# Fitting a nanobody to the strands of VirB7

The site on VirB7, a putative lipoprotein of a bacterial type IV secretion system, mixes hydrophobic and polar side chains along exposed strands. A binder must cover the greasy surface without stripping polar groups of water and leaving them unpartnered.

Target: MKKRYLIITVLILLLSGCNKVTKENYDKIESGMSYNEVVEVLGKPKGCSETLGISNCEWKNDDAMIAITFISNQVTIAVAHGLK

Starting nanobody: QVQLVESGGGSVQAGGSLRLSCAASGTLSNYFAVGWFRQAPGKEREGVAALHPKYGLTYYADSVKGRFTVSLDNAKNTVYLQMNSLKPEDTALYYCAAIRIVVSDSGPLNLEYYWGQGTQVTVSA

Here is the predicted structure of the unmutated complex.
């Protein structure tokens, strides 16, 4: 019982802390960061489109969005809407 | 809105070289990307090479790396594609493109394309 409750409690807390589309995390995104470095901060994007070495990726939850453009695996432009 | 006019296409034997030019009606260094696409008969259009003027970065498709060089002359508002060691599979209609990145008030970043009319490159064996 105690071990099962601890596991359930930890899982619930991890799920509650999984919102990575936040102002705090957006502020960690810097020009020149790689895609993998961004994923370590923001998690996997909702999706990306690619052309001419440009990768345009979006992270989104119900109320907020971060969009990042990579050129040759380097952050060049980052914008956000609805961050808390 | 920039207008783009390609030139320099033509026919050449395999192993030969061509230089494509794309003259613009205005400044290209303000665009997010300037570059070249191509489309062979029965195939989808593919990106070939690009410059990203603000960032000093270039892109080349794997199929053209080491053979093609993209460059921009800001004084002439002209982007070039130097094509060396041409192969029959390089035969295509080559399009110049200028790309803006657009931020909407409530949406993600989008790419806006301005296209030239294209110039034909034909490479014979």
């Amino acid at each position: 019982m105690k071990k099962r409750y601890l596991i359930i409690t930890v899982l619930i807390l991890l799920l509650s802390g999984c919102n990575k589309v936040t102002k705090e995390n957006y502020d960690k995104i810097e020009s020149g960061m790689s895609y993998n470095e961004v994923v370590e901060v923001l998690g996997k994007p909702k999706g990306c489109s690619e052309t001419l070495g440009i990768s345009n990726c979006e992270w989104k939850n119900d109320d907020a969005m971060i969009a990042i453009t990579f050129i040759s695996n380097q952050v060049t432009i980052a914008v956000a809407h609805g961050l808390k | 809105q920039v207008q783009l006019v390609e030139s320099g296409g033509g026919s050449v034997q395999a192993g030969g070289s061509l230089r494509l030019s794309c003259a613009a009606s205005g400044t290209l260094s303000n665009y997010f990307a300037v570059g070249w696409f191509r489309q062979a008969p029965g195939k989808e259009r593919e990106g070939v090479a690009a410059l990203h003027p603000k960032y000093g970065l270039t892109y080349y498709a794997d199929s053209v790396k080491g053979r093609f060089t993209v460059s921009l002359d800001n004084a002439k508002n002209t982007v070039y594609l130097q094509m060396n060691s041409l192969k029959p599979e390089d035969t295509a209609l080559y399009y110049c493109a200028a790309i803006r990145i657009v931020v909407s008030d409530s949406g993600p970043l989008n790419l806006e394309y301005y296209w030239g009319q294209g110039t034909q490159v034909t490479v014979s064996a």

All structures and binding effects described here are computed predictions, not measurements. Numbering is sequential along each chain, and residues belong to the nanobody unless marked as the target's.

Initially, F32 in CDR1 and H52 in CDR2 cover target I54 and I71, while I101 and L109 in CDR3 meet target I77. Each design modifies the best design so far, and its replacements are kept only if it comes out ahead.

## I101W + D105N

What do a bulky ring and the loss of a charge do in CDR3?

Result: Predicted binding is reduced. I101 touches target T69 and I77, whereas tryptophan keeps only I77. Position 105 loses its backbone hydrogen bond to target H81, and F32 and V103 also lose contacts. Either replacement could be responsible.

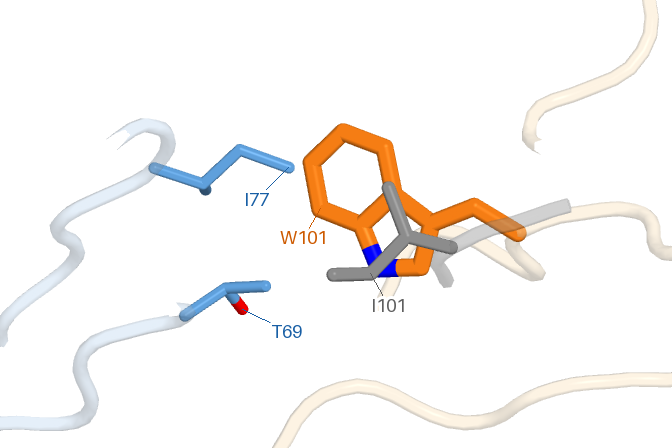
I101W beside target T69 and I77, with the old side chain gray, the new one orange and target residues blue. These views use one predicted model apiece and draw its polar contacts as dashes; the text counts only contacts that most of the models share.

## A33P

Does proline suit CDR1?

Result: Predicted affinity decreases sharply. A33 only grazes target I54, yet the proline design cannot be placed reliably. Proline may distort the backbone that positions neighboring F32.

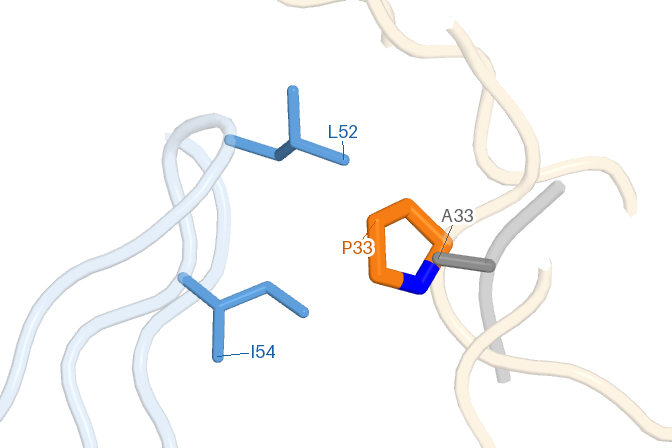
A33P with target L52 and I54.

## R100N

Does this positive charge in CDR3 matter?

Result: Predicted binding is essentially unchanged. Neither arginine nor asparagine makes lasting contact with the target, so the starting design stands.

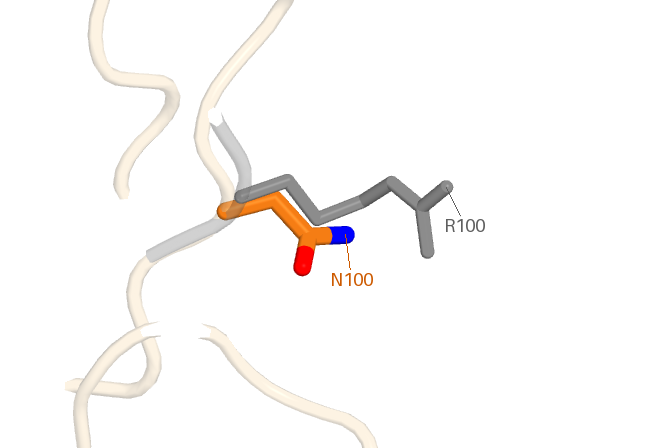
R100N, with no target residue close enough to draw.

## D105N + S106G + L111N

How does CDR3 respond to two amides and a glycine?

Result: Predicted binding is improved, and all three replacements carry forward. Position 111 trades hydrophobic contact with target I54 for a hydrogen bond to target N56, pairing two polar residues. Position 105 loses its backbone bond to target H81, while 106 newly brushes target M65. F32, framework F37 and I99 gain contacts with target T76, T51 and I54, respectively. This design alone cannot apportion the credit.

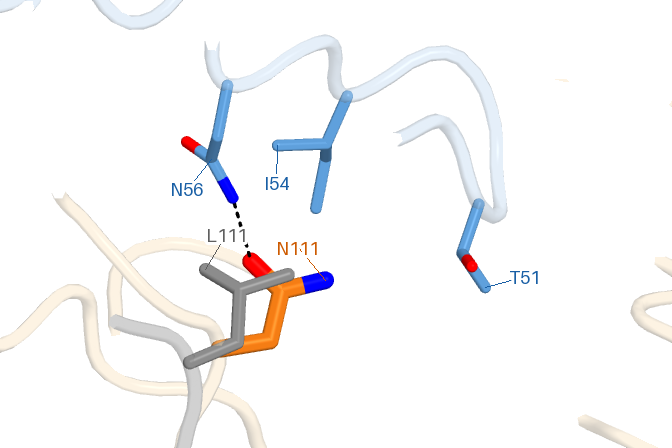
L111N with target T51, I54 and N56.

## G106S

What if serine returns to this CDR3 position?

Result: The predicted effect is negative. Serine brushes target H81 as well as M65, but F37 loses target T51. Glycine may permit a backbone shape that seats the nanobody better.

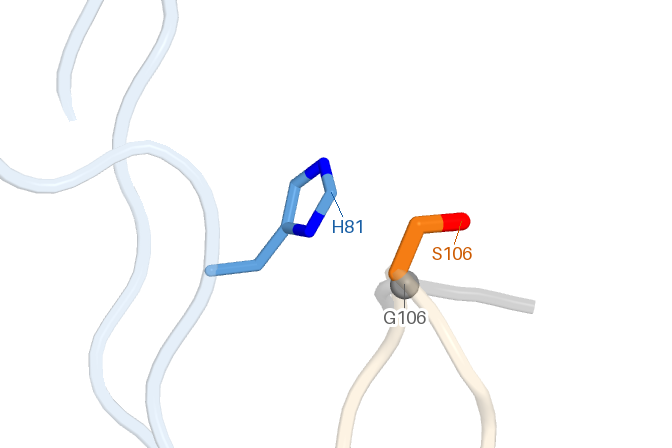
G106S near target H81.

## I101F + G107N

What happens when two CDR3 residues grow?

Result: The design falls far behind in the prediction. Previously I101 rests on target T69 and I77, and G107 skims target M65. Now no dependable binding arrangement emerges. Crowding at either position is plausible.

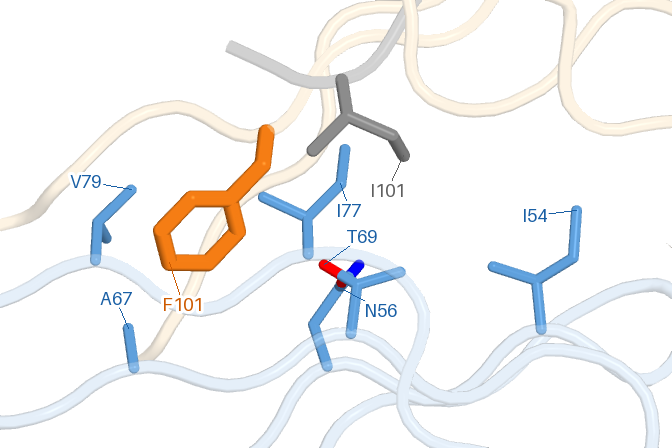
I101F with target I54, N56, A67, T69, I77 and V79.

## N105E

Does a negative charge here in CDR3 make a difference?

Result: Predicted affinity stays about level. Neither side chain holds a target contact, which probably explains the tolerance. N105 stays.

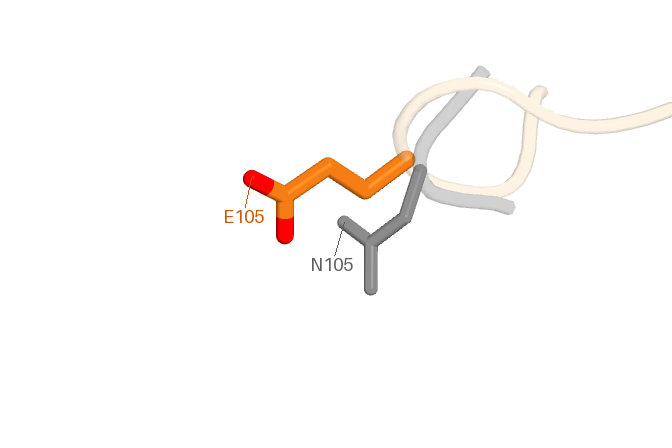
N105E, with no target residue near enough to show.

## G106E + G107L + L109Y

How do three larger side chains fare in CDR3?

Result: Predicted binding is greatly reduced, and the complex cannot be modelled with confidence. Both glycines had lightly touched target M65, while L109 lay against target N56, A67, I68, T69, I77 and V79. Added bulk or lost flexibility could be the cause.

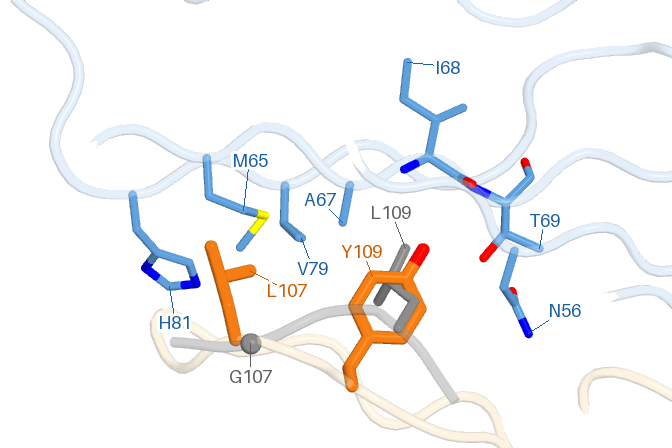
L109Y and G107L laid onto the earlier design's pose, near target residues including N56, M65, A67 and V79.

## I101V + N111L

What comes of shortening one CDR3 side chain and restoring leucine at another?

Result: The pair is predicted to diminish binding. Valine keeps target I77 but no longer reaches T69. Leucine regains target I54 at the cost of the hydrogen bond to target N56. F37, I99 and P108 also lose contacts, and the two replacements' effects cannot be separated.

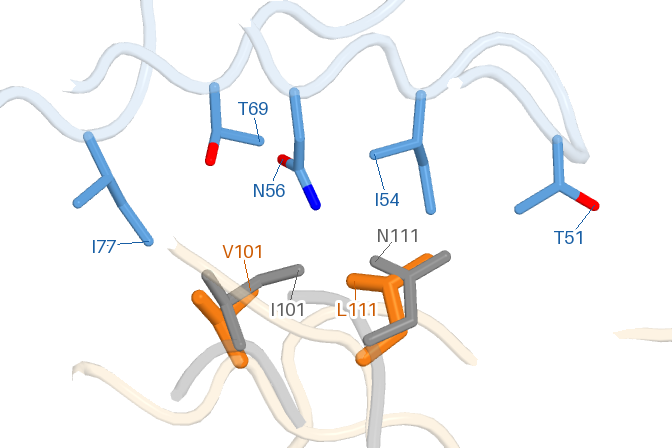
I101V and N111L with target T51, I54, N56, T69 and I77.

## N111T

Can a hydroxyl stand in for this CDR3 amide?

Result: Predicted affinity decreases. Threonine still hydrogen-bonds to target N56, but F37 loses target T51. The bond alone seems insufficient, and asparagine's length and shape may matter too.

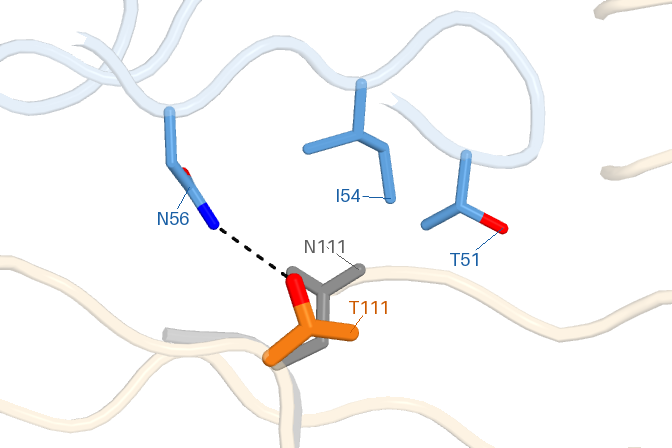
N111T with target T51, I54 and N56.

## Y59H + I101F

What follows from a smaller ring in CDR2 and a new ring in CDR3?

Result: The predicted effect is strongly negative. Y59 had covered target L52 and G53, and I101 target T69 and I77, but the new design has no trustworthy placement. Both designs containing I101F fare badly, which casts suspicion on it without isolating it.

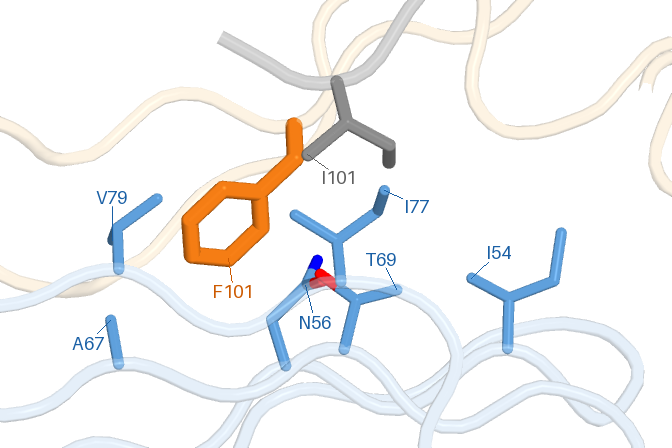
I101F among target I54, N56, A67, T69, I77 and V79.

## H52L

Does an aliphatic side chain suit this CDR2 position?

Result: Predicted affinity decreases steeply. Histidine lies against target I54 and I71, while the leucine design finds no convincing fit. Hydrophobicity alone is apparently not enough, even beside two isoleucines.

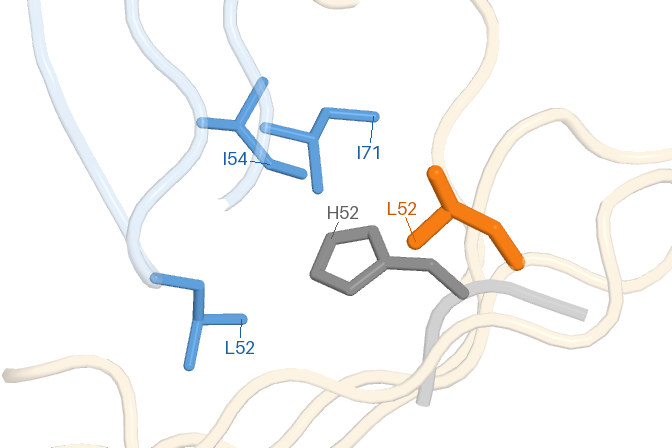
H52L with target L52, I54 and I71.

## L109Y

What does this CDR3 tyrosine do on its own?

Result: It is predicted to diminish binding greatly. Tyrosine hydrogen-bonds to target N56 and keeps target A67, but gives up leucine's contacts with target I68, T69, I77 and V79. F32 and I99 lose contacts too. The long, polar-tipped ring probably fits this largely hydrophobic patch poorly.

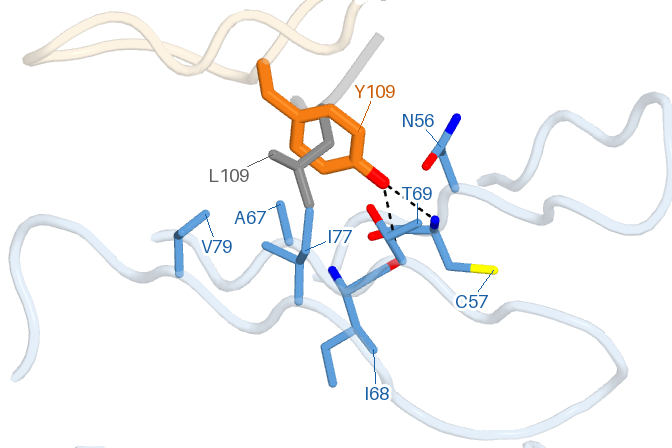
L109Y with target residues including N56, A67, I77 and V79.

## P108G

What if a rigid CDR3 residue becomes flexible?

Result: The design comes out ahead in the prediction and becomes the best design so far. Proline rests on target E58, whereas glycine only skims target E58, M65 and A67. These contacts do not explain the gain, though a freer backbone might.

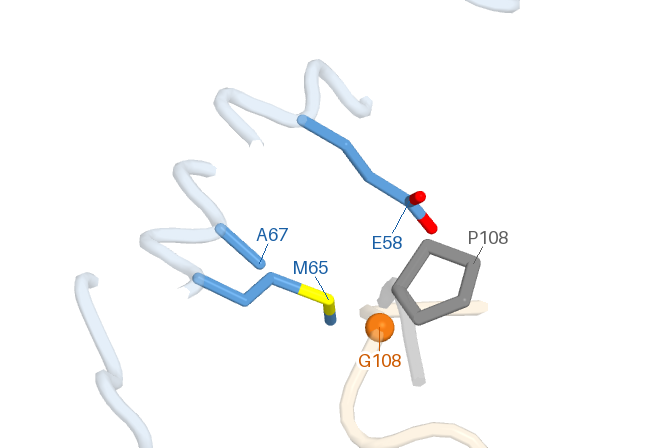
P108G with target E58, M65 and A67.

## L57G

How does glycine fare in CDR2?

Result: Predicted binding is reduced. Removing the leucine side chain removes its contact with target I71, and both I101 and L109 lose target T69. L57 likely helps bury the hydrophobic surface.

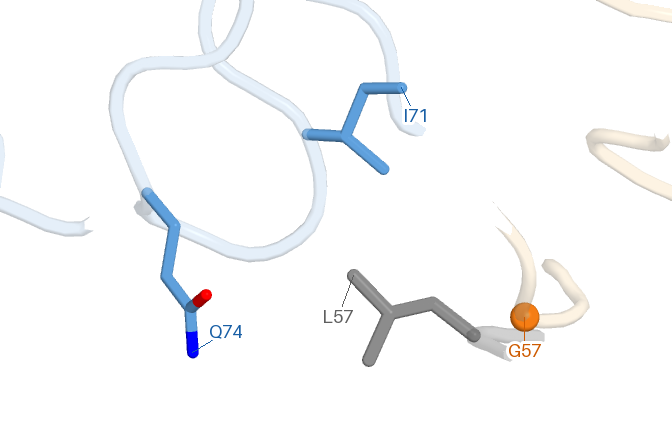
L57G with target I71 and Q74.

## G107P + G108P + L109I

What do two prolines and a leucine isomer do to CDR3?

Result: This design comes out far behind in the prediction. P107 makes broader contact than glycine, including target M65, V79 and H81, while position 108 still touches only lightly. However, I109 lacks leucine's contacts with target T69 and I77, and F37, I99 and I101 lose contacts too. A stiffer loop or the altered branching may unseat the wider interface.

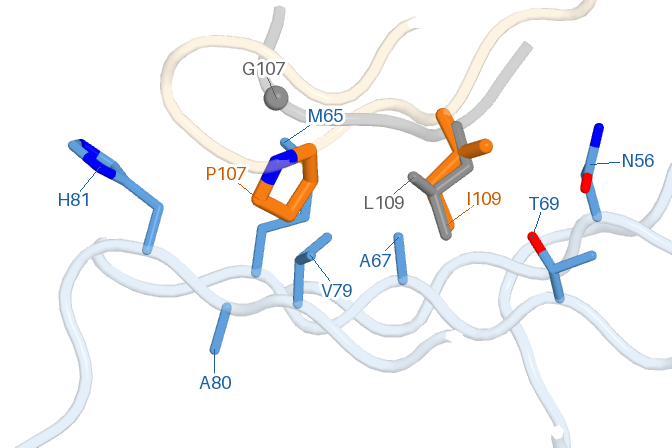
L109I and G107P with target residues including M65, A67, T69, V79 and H81.

## H52F + R100N

How does phenylalanine in CDR2 combine with losing a CDR3 charge?

Result: The pair is predicted to boost binding, and both are kept. F52 gives up histidine's hydrogen bond to the backbone of target L52 but still covers target I54 and I71. N111 gains target I54, L109 loses target T69, and position 100 stays out of contact. Since R100N alone changes little in an earlier design, H52F is the likelier cause. Given leucine's result, a flat ring seems to matter here.

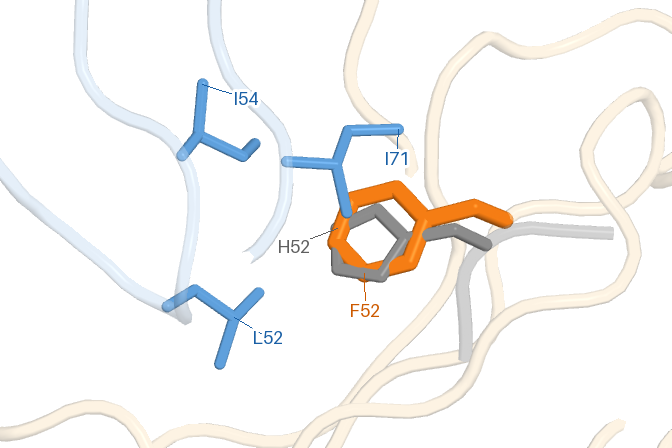
H52F with target L52, I54 and I71.

## What this target wants from a binder

The best design overall carries H52F + R100N + D105N + S106G + P108G + L111N. Its predicted binding is greatly improved over the start, and its interface is modelled with confidence.

Final nanobody: QVQLVESGGGSVQAGGSLRLSCAASGTLSNYFAVGWFRQAPGKEREGVAALFPKYGLTYYADSVKGRFTVSLDNAKNTVYLQMNSLKPEDTALYYCAAINIVVSNGGGLNNEYYWGQGTQVTVSA

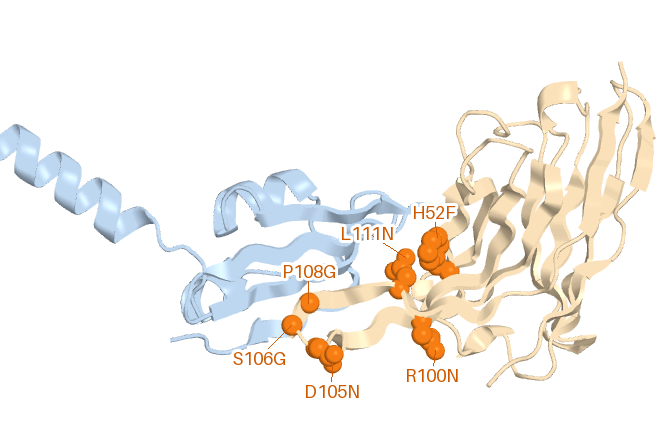
The final complex, with the target pale blue, the nanobody pale orange and side chains that differ from the start as orange spheres.

The predictions favor broad hydrophobic cover. Aromatic F32, F52 and Y55, together with L57, gather around target I71, while F37, A50 and Y59 meet target L52. In CDR3, aliphatic I99 touches target I54, I101 spans target T69 and I77, and L109 covers target A67, I68, I77 and V79. Several of these positions are never varied, so their support comes from contacts alone.

They also favor asparagine at 111 as a partner for target N56, and glycine at 106 and 108. Positions 100 and 105 tolerate the charge changes tested singly.

The predictions argue against proline at 33, leucine at 52, glycine at 57, tyrosine at 109 and threonine at 111. Every design replacing I101 or G107 also falls behind, although always alongside other replacements.